The starting design was a 126-residue nanobody, modelled against a VOC domain-containing protein from Methanobacteriaceae, where it lay across several strands and their adjoining loops.

Target sequence: MKIKYNTMIVKNMDESLKFYTETLDFEIDSQYDLPQAKIILLKGEGDAMIELIQNKVHETGLYSIGMDVEDMNAEVEKLKSRGIEFVMEPVDINAGSMALFKDPNGVNIVLVKHS

Starting nanobody: DVQLVESGGGLVQAGGSLRLSCAASGFTFSDFNMYWGRQAPGKGREWVSGIILIEGWLAYASSVKGRFTISRDNAKNTLYLQMNNLKPEDTALYYCVKPKKPGEFGRVNSDAYDYWGQGTQVTVSS

Folding the sequences together gives this model.
């Protein structure tokens, strides 16, 4: 699996965006305005992205780490055999499929297979 | 107090359609991911569909994708499940699920962390 998304809940999108783009020289890859959240994907030199989500009801900071997987079922079965209890077993989404478990610190680990 | 009241179940022939509703109260509905689960007689609980707000995803079990459509109306505090092309294997008690906290993902197989409604029966005859 490949680390693809480092997702952070931010308090003020304009302030965070200025920091990542002006101080750290990241570029905006894409933006999404949803009814409950504003989402900005940032790219640097590698393939992994920083995902900023402005949401008023969630604590700021690291929300999830998104992992691209090639074979969702194989990866899930391997992780189960190693003792992982999934919060959400594989489900279909518009972008493909996803599954979710927690790391030891309560961080969401999201497996994504893009269709 | 959190309350989830499902309705819209019934007896329907295979190939038919039903629309389930879940009336929610006792919390700020628009802040929460919401889910549908189901339980067939003598079987465990199964995750059916969910709205994942932060990512903006509509999620479906593979067995229902393309036939079921989840939606919500925040002004009415109501979650919906449009079920089309119903099959006998869809026969189950259907219930909506509210995660304990905003931003959390629902677990349809554990009572310890989430709230469930009483459910509405869907029976699909062949």
């Amino acid at each position: 699996m490949k680390i693809k998304y480092n997702t952070m809940i931010v308090k003020n999108m304009d302030e965070s965006l200025k920091f990542y783009t002006e101080t750290l020289d990241f570029e905006i890859d894409s933006q999404y305005d949803l009814p409950q959240a504003k989402i900005i994907l940032l790219k640097g030199e590698g393939d992994a992205m920083i995902e900023l989500i402005q949401n008023k009801v969630h604590e700021t900071g690291l929300y999830s780490i998104g992992m691209d997987v090639e074979d969702m079922n194989a990866e899930v079965e391997k992780l189960k055999s190693r003792g992982i209890e999934f919060v959400m077993e594989p489900v279909d989404i518009n972008a493909g499929s996803m599954a979710l478990f927690k790391d030891p610190n309560g961080v969401n680990i999201v497996l994504v297979k893009h269709s | 107090d959190v309350q989830l009241v499902e309705s819209g179940g019934g007896l329907v022939q295979a190939g038919g359609s039903l629309r389930l509703s879940c009336a929610a109260s006792g919390f700020t509905f628009s802040d929460f991911n919401m889910y549908w689960g189901r339980q067939a007689p003598g079987k465990g609980r199964e995750w059916v569909s969910g709205i994942i707000l932060i990512e903006g995803w509509l999620a479906y079990a593979s067995s229902v994708k393309g036939r079921f459509t989840i939606s919500r109306d925040n002004a009415k505090n109501t979650l919906y499940l449009q079920m089309n092309n119903l099959k006998p294997e869809d026969t189950a008690l259907y219930y909506c699920v509210k995660p304990k906290k905003p931003g959390e993902f629902g677990r349809v197989n554990s009572d310890a962390y989430d709230y469930w409604g009483q459910g509405t029966q869907v029976t699909v005859s062949s």

Residues are numbered sequentially along each chain, not by an antibody scheme. In CDR2, Ile54 rested on the target's Ile53, His58 and Tyr63, and Trp57 on its Ile93, Met98 and Val110. The binder's Tyr35, Trp47, Ile52 and Phe105 surrounded target Met88, and framework Tyr60 paired backbone to backbone with target Asp92. CDR1 and CDR3 both reached target Val57.

All structures and binding changes here came from computational prediction, and none was measured in the lab. Each mutant was made from, and compared with, the best design so far, called the parent.

## Mutant 1: Leu58 to Gly

Changing Leu58 to Gly in CDR2 was predicted to weaken binding. The leucine had only grazed target Asp92, Ile93 and Asn94, but without it binder Ile52 lost target Met88, and binder Trp57 lost target Met98 and Val110. A flexible glycine may have loosened the segment that positions these side chains.

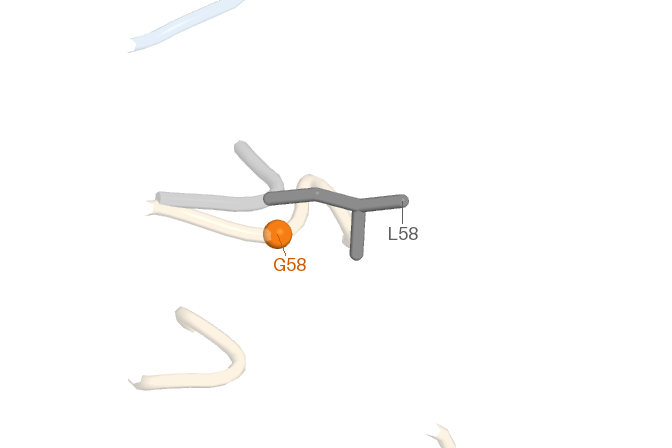
Leu58 to Gly, with the old side chain gray and the new orange; target residues, blue in other close-ups, are too distant to appear. Each close-up shows one of several predicted models, with close polar atoms joined by dashes; a bond that most other predictions lack is treated as absent in the text.

## Mutant 2: Glu55 to Arg

Predicted affinity increased when CDR2's Glu55 was changed to Arg, and this mutant became the parent. The glutamate had made only glancing contact with target Leu34, Ile39 and Tyr63, whereas arginine formed a salt bridge with target Glu51. Replacing an acid near another acid probably outweighed the loss of binder Trp57's contact with target Val110.

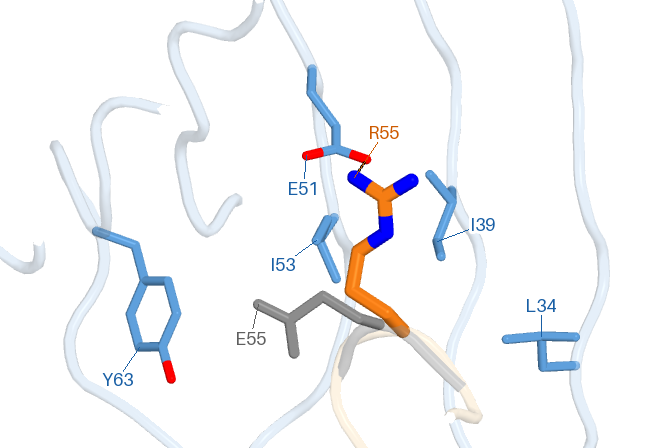
Glu55 to Arg, with target Leu34, Ile39, Glu51, Ile53 and Tyr63.

## Mutant 3: Ile54 to Leu

Ile54 to Leu, in CDR2, left predicted affinity about the same, so the parent stayed. Leucine kept the contacts with target Ile53 and Tyr63 and exchanged target Ile9 for Asn55. For two equally sized hydrophobic side chains, this looked like an even trade.

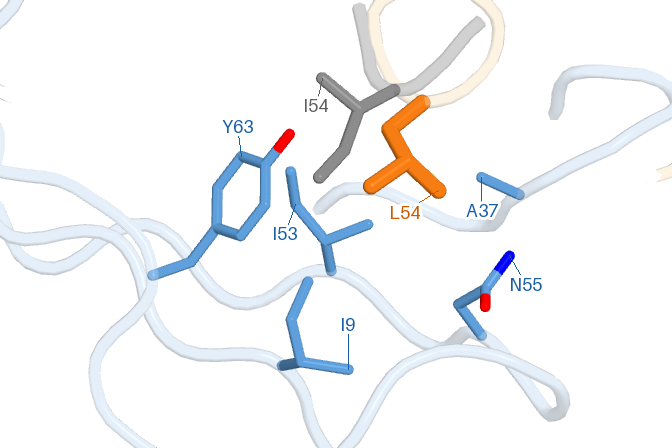
Ile54 to Leu, among target Ile9, Ala37, Ile53, Asn55 and Tyr63.

## Mutant 4: Arg55 to His

The Arg55 to His mutant was predicted to bind about as well as the parent, and arginine was retained. Histidine gave up the salt bridge to target Glu51 and leaned on target Ile53 instead. The bridge therefore seemed replaceable, and part of the earlier gain may have come simply from removing glutamate.

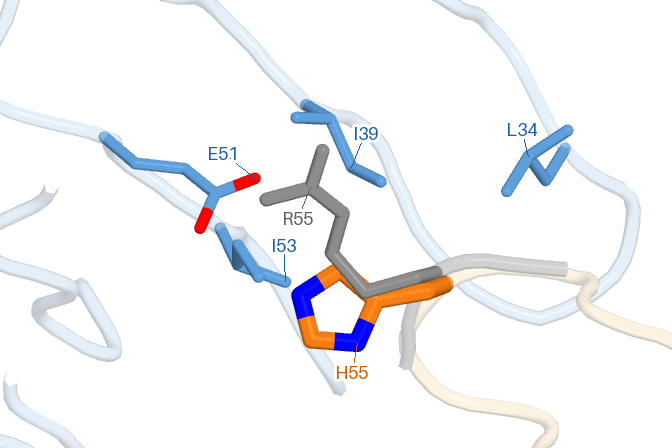
Arg55 to His, beside target Leu34, Ile39, Glu51 and Ile53.

## Mutant 5: Gly103 to Tyr

In CDR3, Gly103 to Tyr was predicted to strengthen binding and was carried forward. The backbone hydrogen bond to target Tyr63 survived, and the ring added packing against target Gln36, Asn55 and Val57, which glycine had no side chain to provide. Binder Glu104 also gained packing and a hydrogen bond with target His58, and binder Arg107 a salt bridge with target Glu85, suggesting that the whole loop sat better.

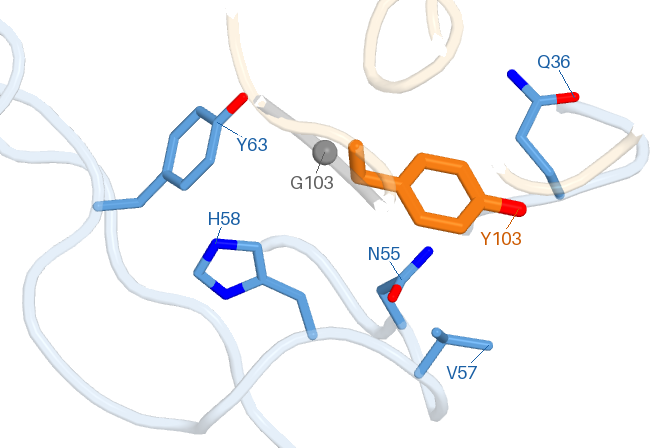
Gly103 to Tyr, with target Gln36, Asn55, Val57, His58 and Tyr63.

## Mutant 6: Glu104 to Arg

Switching CDR3's Glu104 to Arg was predicted to destabilize the complex severely. Glutamate had hydrogen-bonded to target His58 and Asn108 and formed a salt bridge with target Lys102. Arginine lost these and put a positive charge beside that lysine, a likely source of repulsion. The substitution that had helped at binder position 55 met the opposite target charge here.

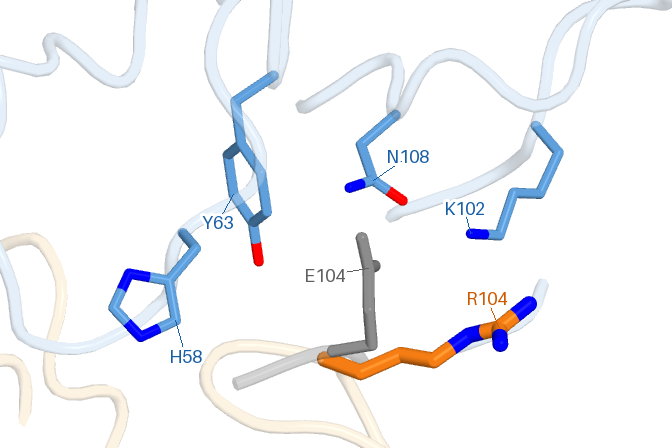
Glu104 to Arg, near target His58, Tyr63, Lys102 and Asn108.

## Mutant 7: Pro102 to Tyr

Predicted affinity decreased with Pro102 to Tyr in CDR3. Tyrosine kept the contact with target Val57 and added His58, but binder Tyr103 stopped packing against target Gln36, and binder Glu104 lost its hydrogen bond to target His58. Proline's rigidity may have held the loop in a shape that served those neighbours.

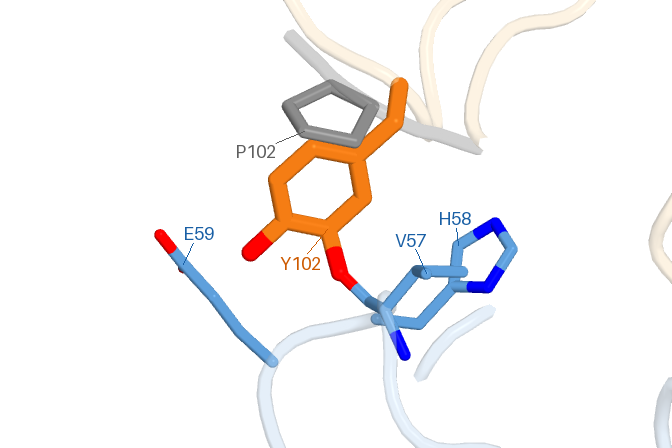
Pro102 to Tyr, alongside target Val57, His58 and Glu59.

## Mutant 8: Tyr35 to Asn

Tyr35 to Asn, in CDR1, was predicted to diminish binding. The ring had lain against target Met88, while the small, polar asparagine found no lasting partner. Binder Trp47 and Ile52 also came away from that methionine, so the tyrosine appeared to support a whole hydrophobic cluster.

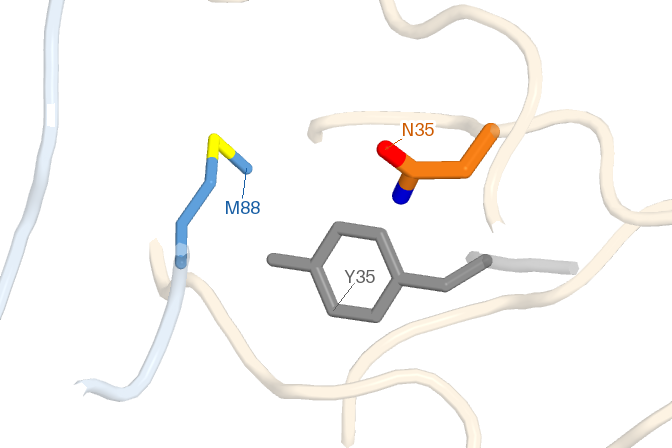
Tyr35 to Asn, next to target Met88.

## Mutant 9: Leu58 to Ile

Changing Leu58 to Ile in CDR2 made little difference to predicted binding, and leucine stayed. Both residues merely brushed the target around Asp92 and Ile93. Taken with the glycine result, this suggested that the position benefited from a substantial side chain without being particular about its branching.

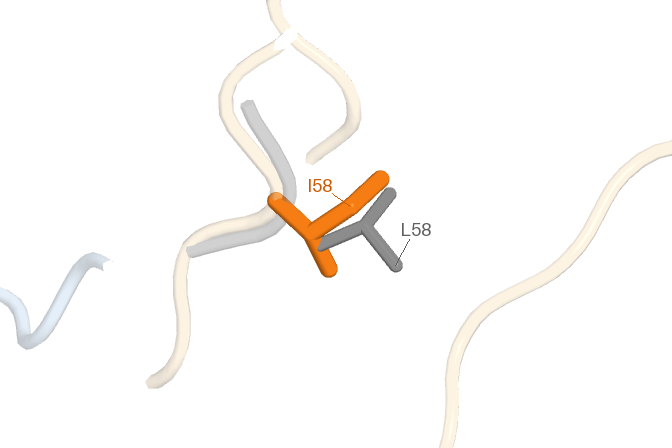
Leu58 to Ile, with no target residue near enough to be drawn.

## Mutant 10: Tyr103 to Thr

The Tyr103 to Thr mutant was predicted to bind worse. Threonine preserved the backbone hydrogen bond to target Tyr63 and touched target His58, but gave up the packing against target Gln36, Asn55 and Val57. It was probably too short to cover the ring's patch.

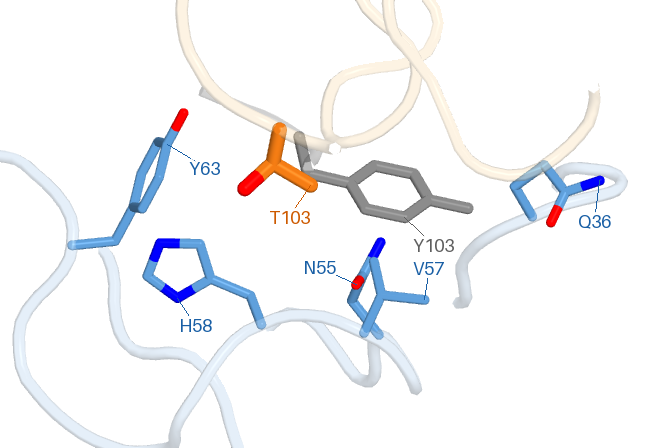
Tyr103 to Thr, with target Gln36, Asn55, Val57, His58 and Tyr63.

## Mutant 11: Ile54 to Met

Ile54 to Met was predicted to boost binding, giving a new parent. Methionine retained target Ile9, Ile53 and Tyr63 and also reached Asn55 and His58, although some contacts elsewhere, including binder Ile52 with target Met88, dropped away. Since leucine had brought no gain, the longer, more flexible chain seemed to matter more than hydrophobicity alone.

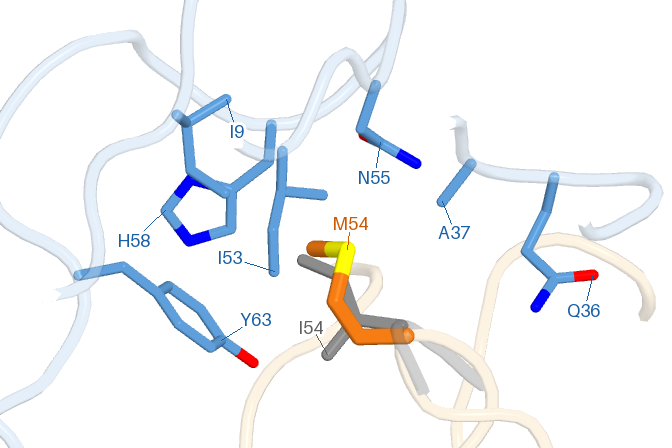
Ile54 to Met, among target residues including Ile9, Ile53, Asn55, His58 and Tyr63.

## Mutant 12: Arg107 to Val

Changing CDR3's Arg107 to Val was predicted to weaken binding. Both side chains rested against target Val87, so the contacts did not explain the drop. Arginine's salt bridge to target Glu85, seen in some other models, offered only a tentative reason.

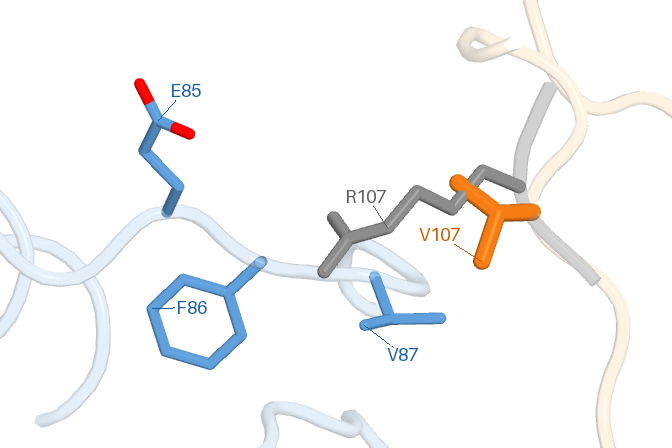
Arg107 to Val, beside target Glu85, Phe86 and Val87.

## Mutant 13: Leu53 to Ala

With Leu53 changed to Ala in CDR2, the nanobody was predicted to bind better, and the substitution was kept. The backbone hydrogen bond to target Gln36 faded to a faint contact. Binder Phe105 gained target Met88 but lost Asn108, while binder Met54 lost target Ile9 and His58. A smaller residue may have let the loops resettle, but the contacts gave no clear explanation.

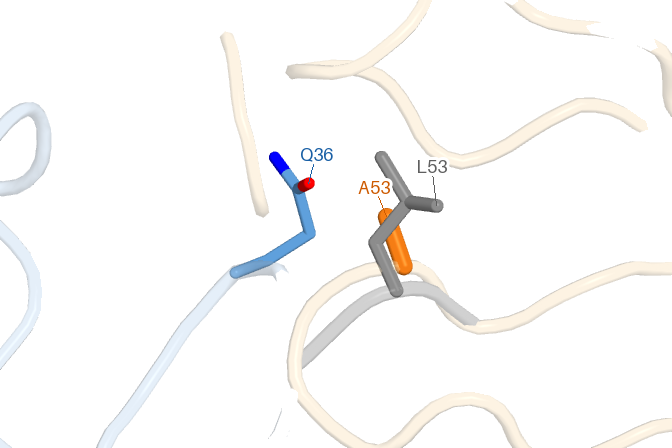
Leu53 to Ala, next to target Gln36.

## Mutant 14: Tyr103 to Arg

Predicted affinity decreased sharply with Tyr103 to Arg. Arginine still engaged target Gln36 and kept the backbone bond to target Tyr63, but it no longer covered target Asn55 or Val57. A long, charged chain was apparently a poor substitute for a flat ring on this uncharged patch.

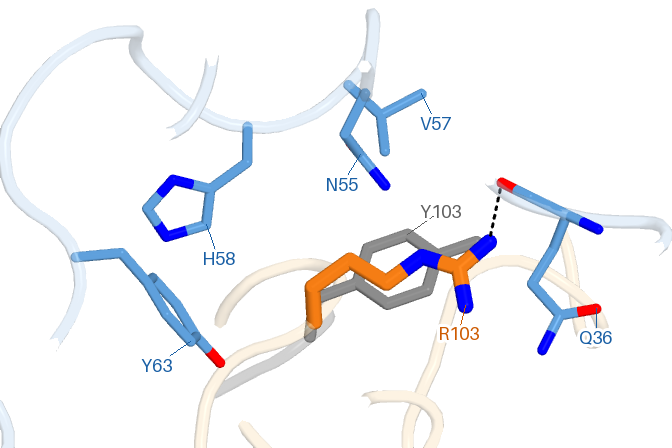
Tyr103 to Arg, with target Gln36, Asn55, Val57, His58 and Tyr63.

## Mutant 15: Asp31 to Ile

In CDR1, Asp31 to Ile was predicted to diminish binding greatly. Either residue touched target Val57, but binder Glu104 lost its hydrogen bond and packing with target His58 and its salt bridge with target Lys102. Much of the damage may thus have been indirect, passing through CDR3.

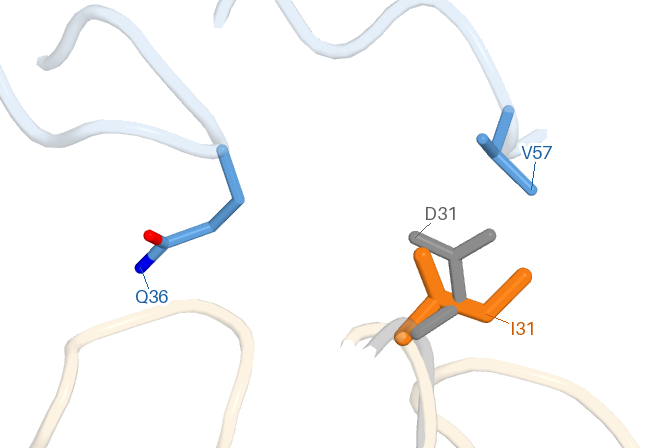
Asp31 to Ile, near target Gln36 and Val57.

## Mutant 16: Asp31 to Leu

Asp31 to Leu was predicted to weaken binding too, though less than isoleucine. Contact with target Val57 persisted, and binder Glu104 kept its partners, which might account for the milder drop. The remaining penalty was not evident from the contacts, but both results pointed to a preference for aspartate over a hydrophobic residue.

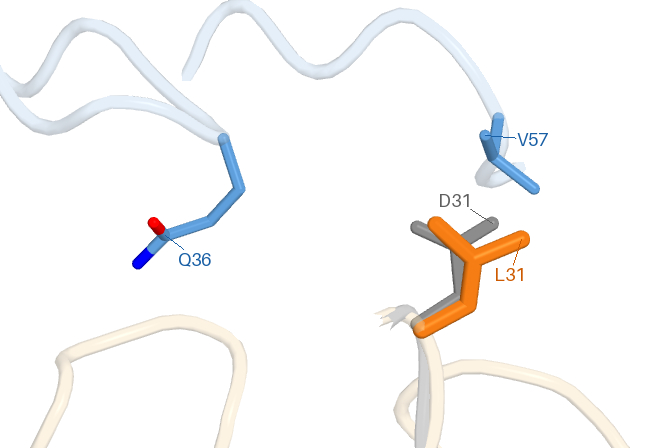
Asp31 to Leu, near target Gln36 and Val57.

## Mutant 17: Tyr103 to Val

The Tyr103 to Val mutant was predicted to bind far worse. Like threonine, valine kept the backbone bond to target Tyr63 and touched target His58. It lost the hydrogen bond to target Gln36 and the packing across Gln36, Asn55 and Val57, again suggesting that a short, branched residue could not span this surface.

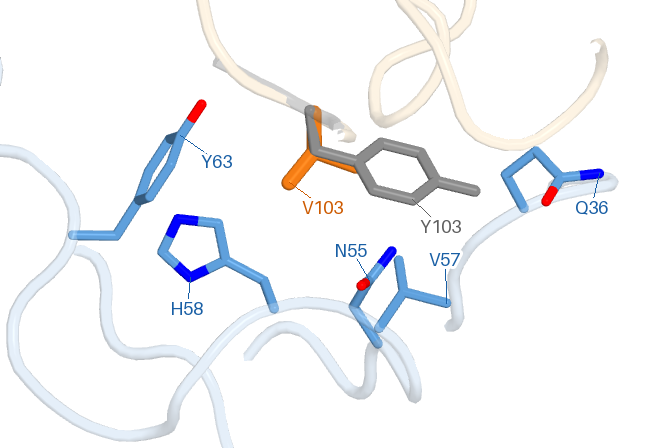
Tyr103 to Val, with target Gln36, Asn55, Val57, His58 and Tyr63.

## The final design and what the target favored

The best design was mutant 13, which carried Leu53 to Ala, Ile54 to Met, Glu55 to Arg and Gly103 to Tyr. It was predicted to bind far better than the start, with a confidently modelled interface.

Final nanobody: DVQLVESGGGLVQAGGSLRLSCAASGFTFSDFNMYWGRQAPGKGREWVSGIIAMRGWLAYASSVKGRFTISRDNAKNTLYLQMNNLKPEDTALYYCVKPKKPYEFGRVNSDAYDYWGQGTQVTVSS

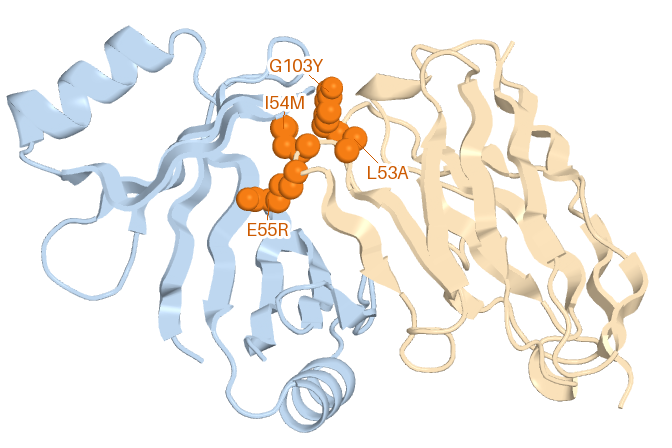
The final complex, with the target pale blue, the binder pale orange and the side chains that differ from the start as orange spheres.

The predictions favored a hydrophobic base, with binder Tyr35, Trp47 and Phe105 around target Met88, and binder Ile52 and Trp57 on target Met98, near the backbone pairing of binder Tyr60 with target Asp92. Elsewhere on the binder they favored a small residue at 53, a flexible methionine at 54 against target Ile53 and Tyr63, and a tyrosine at 103 spanning target Gln36, Asn55 and Val57. Charge preferences were local: arginine or histidine at binder 55 near target Glu51, but glutamate at binder 104 facing target Lys102.

The binder changes they argued against most strongly were a positive charge at 104, loss of the ring at 103 and a hydrophobic residue at 31. They also favored keeping the binder's Tyr35, Pro102 and Arg107, and avoiding glycine at 58, even though that position hardly met the target.